Designing a minibinder against a Streptomyces acyltransferase

The target was an acyltransferase from Streptomyces, possibly a single domain of the enzyme. Its binding site spanned short strands and neighbouring loops, a largely nonpolar surface with scattered polar and charged groups. The binder was a helical miniprotein of 65 residues. All structures and binding effects described here came from computer predictions, not laboratory measurements.

Target sequence: MTAIGRPIVCLAEGSSIEIGSGTTLISRAPNTPLGVARPVILRTLRPGARMVIGENAGLSGATICASISVTIGNRVLMGADVLIADTDFHPVDMVPRRFEPESRAAAAPVVIGDDVFLGARSIILKGVEIGAGTVVGAGTVVTSSLPPGVVAGGVPCRVLRPVAPASHDGSGRPAHGTRAF

Starting binder sequence: SSREEMQRMIEEMKELAREAGRGNEEAMEEFLEMWLEFRRRFGGELSMMEMMEIMEMTEAEMFFN

Predicted structure:
């Protein structure tokens, strides 16, 4: 793991953060127009929470909060200031919610597959699974799981089209009964 | 040269990003596909830091134009 600038890492009791080899955390980016608004923040919020970041990933000013589990695959690239949280941070069904602790908020695991690209300032919300190879456009708020191998974006987030696979001939799925267009 | 081709793709991605930032959905799709192609063609020649800086430079056009 390589760090440019100083990431903020905060562990709840009995929680874990694991980061694969070759992964780069960029907390200071003076040479880019957007820069990063803050350092990379890796934070577990509850006892026993688990955060796993795979090998050869790239994070630039990302904030990842895990109350249950956030798993990020290998070779995932994130644009500047991506937010990933498996929790609502405050209970939605309570008033006044501002004073309720995070431990009472709804939470559900987040899984980001291998080779996913998350565009700058995208937000991944609780319970979302993003399939391998999917690309998410900048500024997207992902509230529902995405299948593998798609282009997703827009407001609201939706699947725009499949990423064109390199091998149409041997797989059977796109080649059987389906033409390239 | 490889350097000139890379720069042309970067400028093309910037133009697509500007159009995507104006709400052009087809431009967003094209930007993301061109980004995947860029990563495939030049990812082995660039450090992770360089790759991420280029990504952020091109994406910035979505937010400031």
């Amino acid at each position: 793991m390589t760090a440019i600038g100083r990431p903020i890492v905060c562990l709840a009791e009995g929680s874990s953060i694991e980061i694969g080899s070759g992964t780069t955390l960029i907390s200071r980016a003076p040479n880019t127009p957007l820069g990063v608004a803050r350092p990379v923040i890796l934070r577990t919020l509850r006892p026993g929470a688990r955060m796993v970041i795979g090998e050869n990933a790239g994070l630039s000013g990302a904030t990842i909060c895990a109350s249950i589990s956030v798993t990020i695959g290998n070779r995932v690239l994130m644009g500047a200031d991506v937010l990933i949280a498996d929790t609502d941070f405050h209970p939605v069904d309570m008033v006044p919610r501002r004073f309720e602790p995070e431990s009472r908020a709804a939470a559900a695991p987040v899984v980001i597959g291998d080779d996913v690209f998350l565009g700058a300032r995208s937000i991944i919300l609780k319970g979302v699974e993003i399939g391998a190879g999917t690309v998410v456009g900048a500024g997207t708020v992902v509230t529902s799981s995405l299948p593998p191998g798609v282009v997703a974006g827009g407001v609201p987030c939706r699947v725009l089209r499949p990423v064109a696979p390199a091998s149409h001939d041997g797989s059977g799925r796109p080649a059987h009964g389906t033409r390239a267009f | 040269s490889s350097r000139e081709e890379m720069q042309r793709m970067i400028e093309e991605m910037k133009e697509l990003a500007r159009e995507a930032g104006r709400g052009n959905e087809e431009a967003m799709e094209e930007f993301l596909e061109m980004w995947l192609e860029f990563r495939r063609r030049f990812g082995g020649e660039l450090s992770m830091m360089e790759m991420m800086e280029i990504m952020e430079m091109t994406e910035a056009e979505m937010f400031f134009n």

The binder met the target with its second and third helices. The second lay against target residues including Phe117, Val135, Val151 and Arg161, while the third ran from Thr24 and Leu77 toward Pro33, Leu34 and Ala120. Each trial mutated the baseline, meaning the best design so far.

Trial 1 put glutamate in place of the binder's Met57, and according to the prediction, the variant bound about as well as the baseline. This third-helix methionine had only grazed the target's Pro33, and glutamate made no steady contact, so little seemed to be at stake. The mutation was not kept.

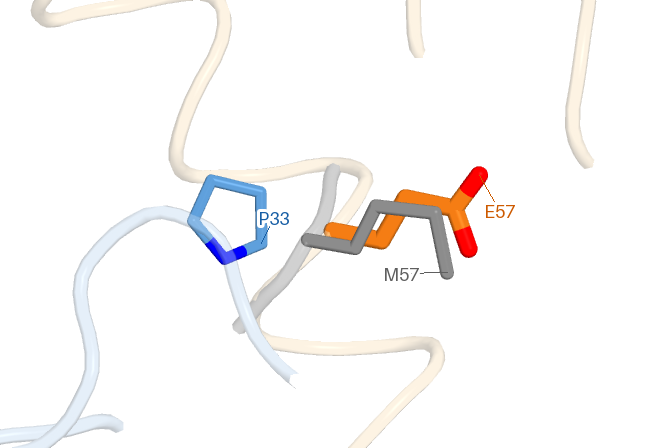
Glutamate in place of Met57 near the target's Pro33, with the old side chain gray, the new one orange and target residues blue. The close-ups each come from a single predicted structure, whose polar contacts are dashed; the discussion ignores those that don't recur across predictions.

Trial 2 put tyrosine in place of Glu33, glutamine in place of Trp35 and threonine in place of Met48. Here predicted binding held steady. Tyr33 traded a salt bridge with the target's Arg161 for packing against Val151, and Gln35 rested on Phe117 as tryptophan had. Thr48 exchanged packing on the target's Thr24, Asn56 and Leu77 for a hydrogen bond to the Asn56 backbone. Elsewhere, the binder's Arg39 gained contacts while its Leu32 lost Phe117. Gains and losses may have cancelled, and the baseline stood.

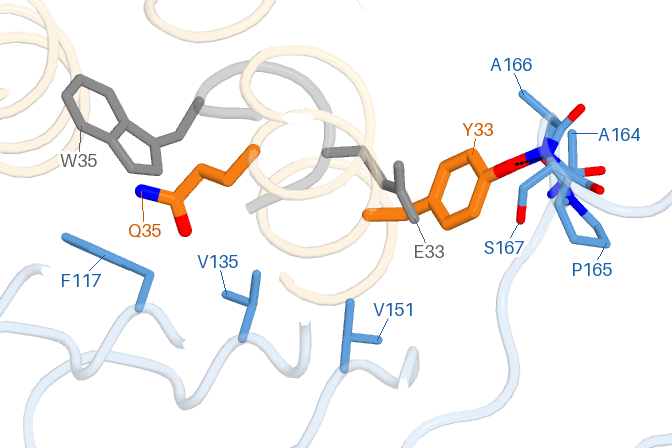
Tyrosine in place of Glu33 and glutamine in place of Trp35, with target residues including Phe117, Val135 and Val151.

Trial 3 put aspartate in place of Glu33, tyrosine in place of Met48 and tryptophan in place of Phe64, which seemed to hurt predicted binding. The original residues had touched the target's Arg161, the patch around Asn56, and Leu34, respectively. The variant could not be placed reliably on the target, so no contacts explained the loss, and no single mutation could be blamed.

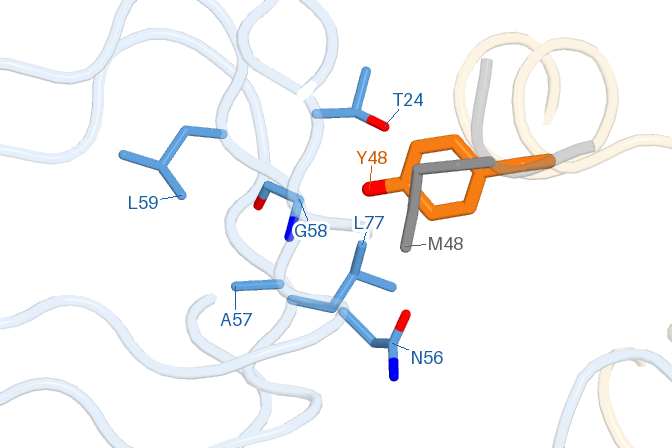
Tyrosine in place of Met48, with target residues including Thr24, Asn56 and Leu77.

Trial 4 put phenylalanine in place of Trp35, isoleucine in place of Glu59 and methionine in place of Phe64. The variant was predicted to bind worse than the baseline, and its position on the target was uncertain. Glu59 had hydrogen-bonded to the backbone of the target's Ala120, which an isoleucine side chain cannot do. That was only one possible cause, since the residues lying on the target's Phe117 and Leu34 had also changed.

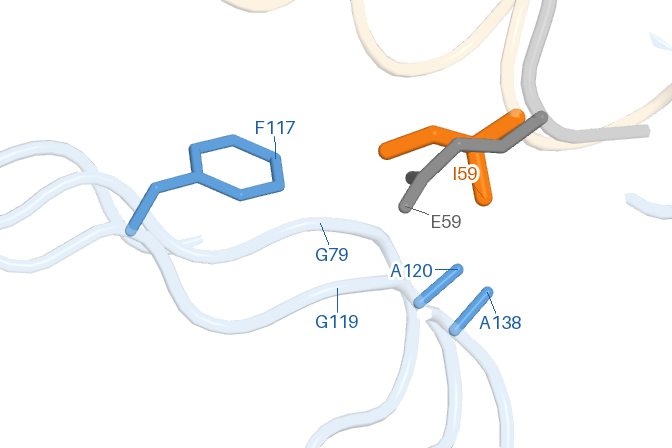
Isoleucine in place of Glu59, with target residues including Phe117, Gly119 and Ala120.

Trial 5 put isoleucine in place of Leu32, and this lowered predicted binding. From the second helix, leucine had nestled among the target's Phe117, Val135, Val136, Gly137 and Val151. No dependable arrangement emerged for the variant. Isoleucine is the same size but branches next to the backbone, so shape probably mattered here as well as hydrophobicity.

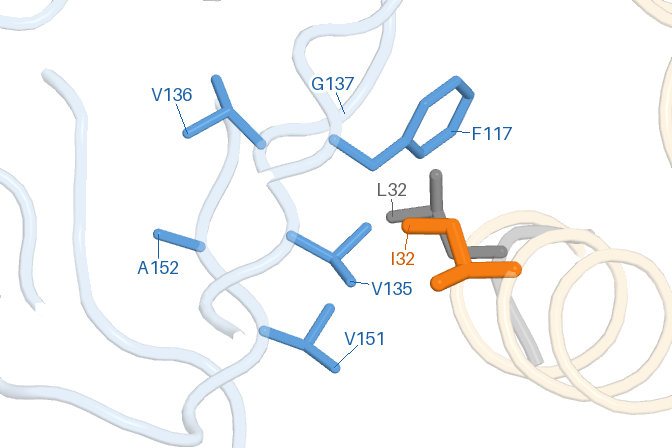
Isoleucine in place of Leu32, with target residues including Phe117, Val135 and Val151.

Trial 6 put tyrosine in place of Glu33, leucine in place of Glu37 and threonine in place of Met48. The combination appeared to help predicted binding greatly and became the baseline. Tyr33 lay against the target's Arg161, whose salt bridge passed to the binder's Glu30. Thr48 only brushed the patch around Asn56, and position 37 had no steady contact before or after. Trial 2 had shared the tyrosine and threonine, so adding Leu37, retaining Trp35 or both apparently made the difference, though the contacts did not show how.

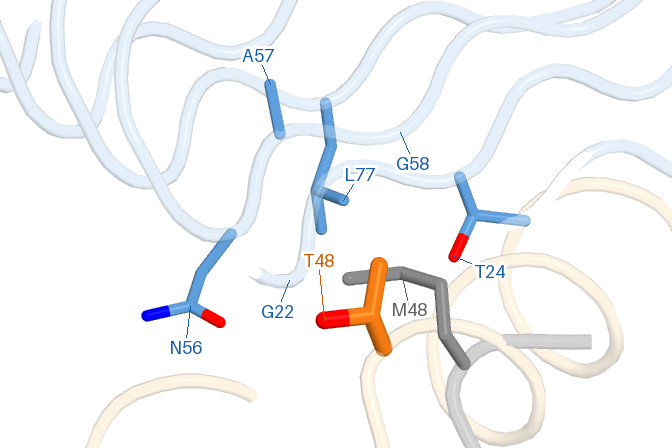
Threonine in place of Met48, with target residues including Thr24, Asn56 and Leu77.

Trial 7 put alanine in place of Leu36. According to the prediction, this variant bound better than the baseline, and it was carried forward. Leucine had touched the target's Val135 and Val163. Alanine kept only Val163, while the binder's Tyr33 gained contact with Ala164. A smaller side chain may have let the second helix settle more comfortably.

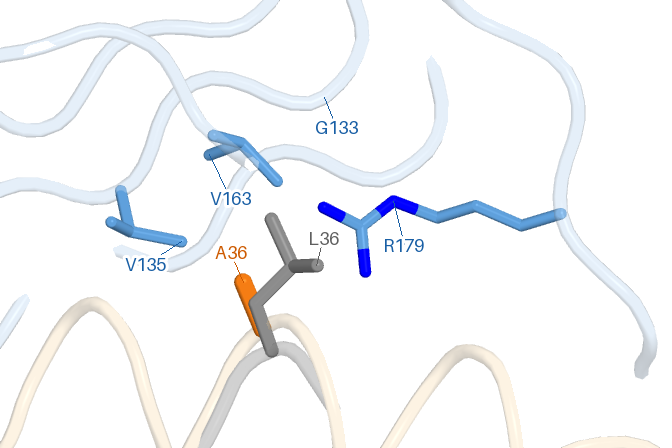
Alanine in place of Leu36, with target residues including Val135 and Val163.

Trial 8 put valine in place of Leu32, and here predicted binding fell sharply. Valine touched the target's Val135 and Val151 but lost leucine's contacts with Phe117, Val136 and Gly137. The binder's Glu29 also lost its salt bridge to Arg161. Like isoleucine, valine branches next to the backbone, which suggested that this hollow suited leucine's more distant branch.

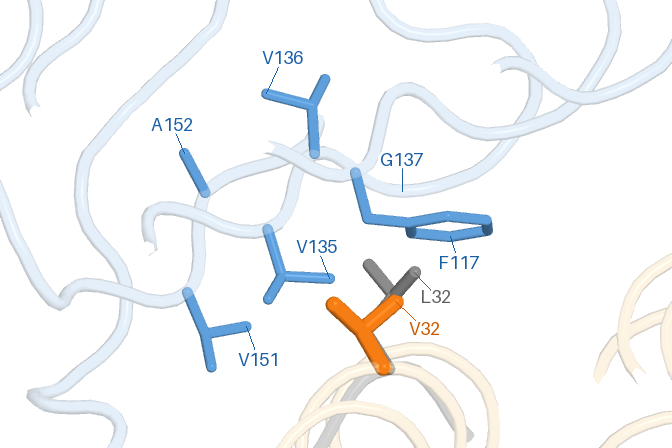
Valine in place of Leu32, with target residues including Phe117, Val136, Gly137 and Val151.

Trial 9 put serine in place of Glu56, which seemed to hurt predicted binding badly. Glutamate had reached from the third helix to hydrogen-bond with the target's Ser60. The shorter serine instead touched Thr32 and bonded to the Leu34 backbone. Farther away, the binder's Arg40 and Thr48 lost hydrogen bonds to the target backbone, hinting that the whole binder had shifted.

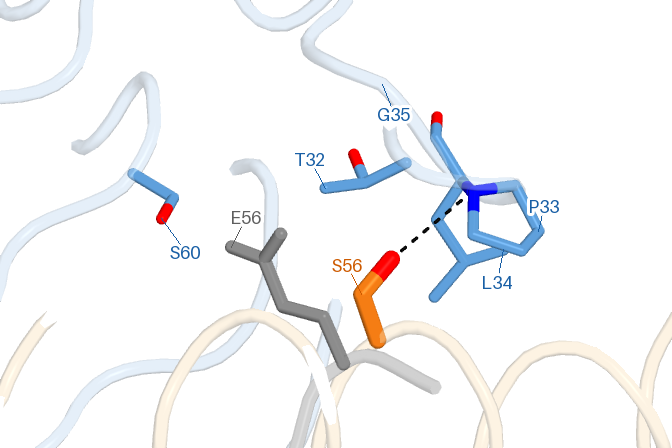
Serine in place of Glu56, with target residues including Thr32, Leu34 and Ser60.

Trial 10 put isoleucine in place of Gly44, tyrosine in place of Met49 and aspartate in place of Phe63. The prediction had this variant binding far worse than the baseline. Position 44 stayed clear of the target, and Tyr49 kept the contact with Ile4 while adding Ile26. Asp63 lost phenylalanine's packing on the target's Leu34 and Ala120, and the binder's Ala60 and Phe64 lost contacts nearby. A charge beside that nonpolar loop was a plausible cause, but it was not tested alone.

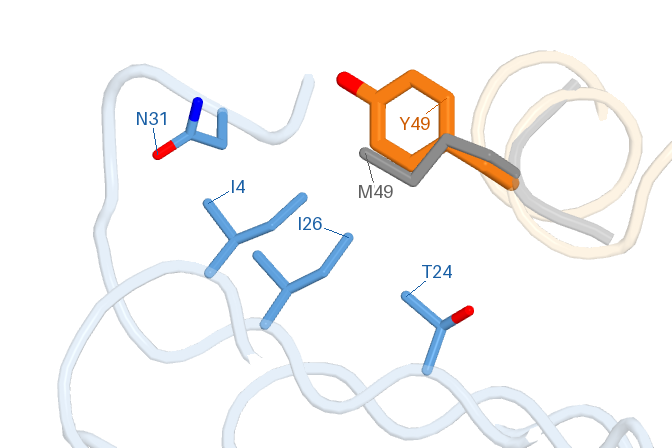
Tyrosine in place of Met49, with target residues including Ile4 and Ile26.

Trial 11 put tyrosine in place of Met28, and this lowered predicted binding steeply. The second-helix methionine had only skimmed the target's Gly137 and Ala138, and the variant had no trustworthy placement. A rigid ring may have fitted poorly at this edge or disturbed the binder's own packing.

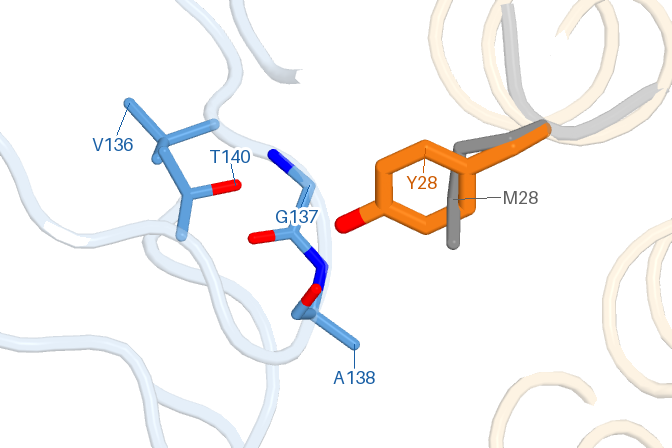
Tyrosine in place of Met28, with the variant laid onto the earlier design's pose near the target's Gly137 and Ala138.

Trial 12 put lysine in place of Arg40, proline in place of Glu56 and glutamine in place of Glu59. Together they appeared very harmful to predicted binding. The original residues had hydrogen-bonded to the target's Ala164, Ser60 and Ala120, respectively, and the variant's position could not be established. Proline tends to break helices, making it a suspect, although the three effects could not be separated.

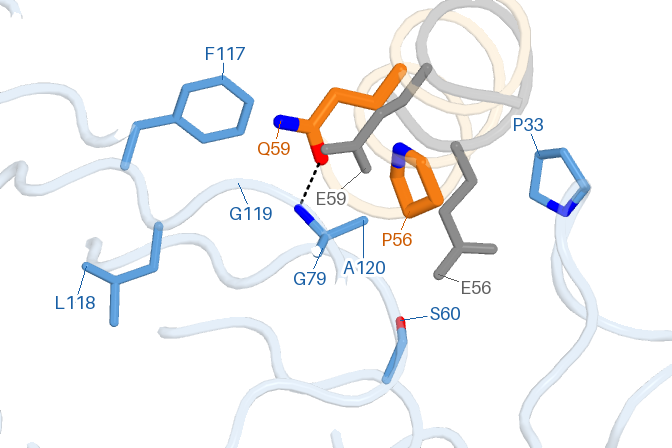
Glutamine in place of Glu59 and proline in place of Glu56, with target residues including Ser60, Gly119 and Ala120.

Trial 13 put leucine in place of Met52, and the variant was predicted to bind much worse than the baseline. Both side chains touched the target's Thr24, Ile26 and Gly58, but leucine met Leu77 instead of Leu59. That small shift hardly explained so large a drop. Methionine's slender, flexible chain may have followed the strand surface better.

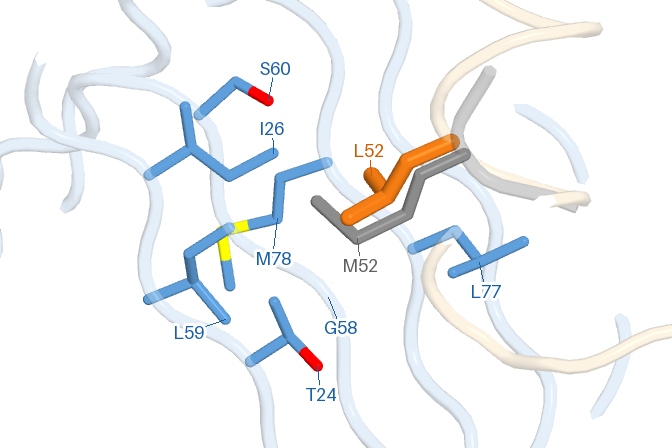
Leucine in place of Met52, with target residues including Ile26, Leu59 and Leu77.

Trial 14 put isoleucine in place of Arg39. Here predicted binding rose, and the variant became the baseline. Isoleucine gave up hydrogen bonds to the backbone of the target's Arg75 and Asp115, kept the packing on Leu77 and Asp115, and added Phe117. The binder's Ala36 also reached Val135. A compact nonpolar group probably suited this patch better than a charged one that is costly to strip of water.

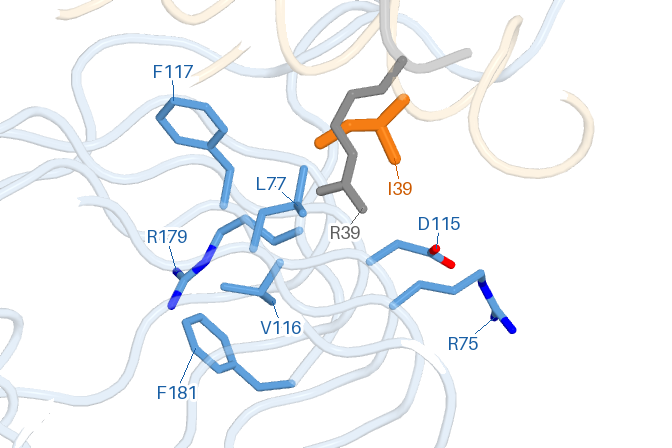
Isoleucine in place of Arg39, with target residues including Leu77, Asp115 and Phe117.

Trial 15 put tyrosine in place of Met28, phenylalanine in place of Glu53 and glutamate in place of Met57, which seemed to hurt predicted binding severely. None of the original residues had steady contacts in this baseline. Tyr28 grazed the target around Gly137, Phe53 found no partner, and Glu57 touched Pro33, while the binder's Leu32 lost Phe117 and Val136. Tyr28 was the likeliest cause given trial 11, though Phe53 was never tested alone.

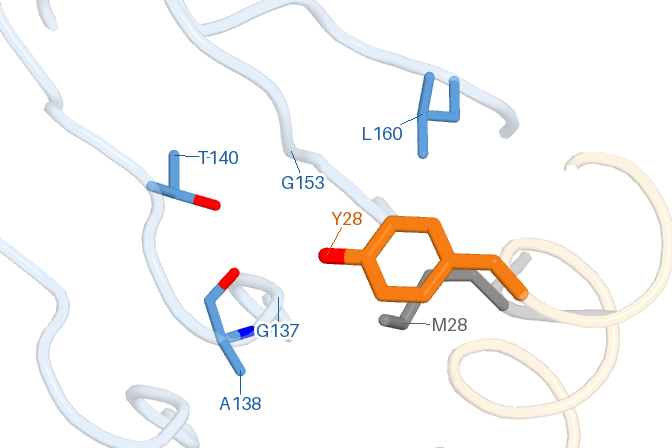
Tyrosine in place of Met28, with target residues including Gly137, Ala138 and Leu160.

The best design overall came from trial 14 and carried Tyr33, Ala36, Leu37, Ile39 and Thr48. It was predicted to bind far better than the starting design, through a confidently modelled interface.

Final binder sequence: SSREEMQRMIEEMKELAREAGRGNEEAMEEFLYMWALFIRRFGGELSTMEMMEIMEMTEAEMFFN

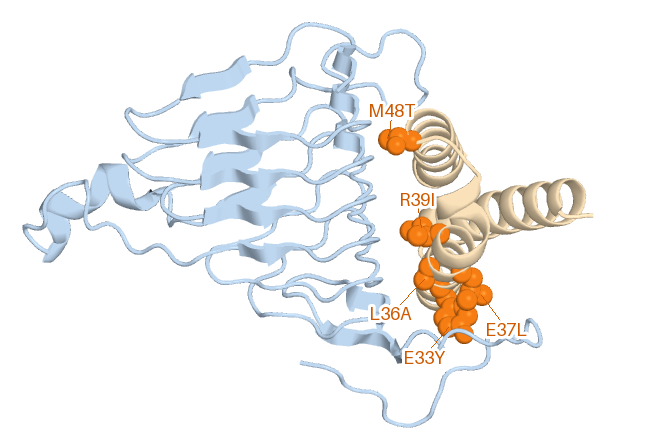
The final complex, with the target pale blue, the binder pale orange and side chains that differ from the start as orange spheres.

On the binder's second helix, the predictions favored nonpolar side chains of the proper shape: leucine at 32 between the target's Phe117 and Val151, a small alanine at 36 against Val135 and Val163, and isoleucine at 39 against Leu77 and Phe117. Tyr33, Leu37 and Thr48 were favored only as a group, with Trp35 retained. On the third helix, they favored flexible methionine at 52 and glutamate at 56, although the latter's bond to the target's Ser60 was absent from the final model. Keeping Glu59 by the target's Ala120, and Phe63 and Phe64 on Leu34, had less direct support, since these changed only in combinations. The predictions argued against isoleucine or valine at 32, tyrosine at 28, leucine at 52 and serine at 56, and more tentatively against proline at 56 or a charge at 63.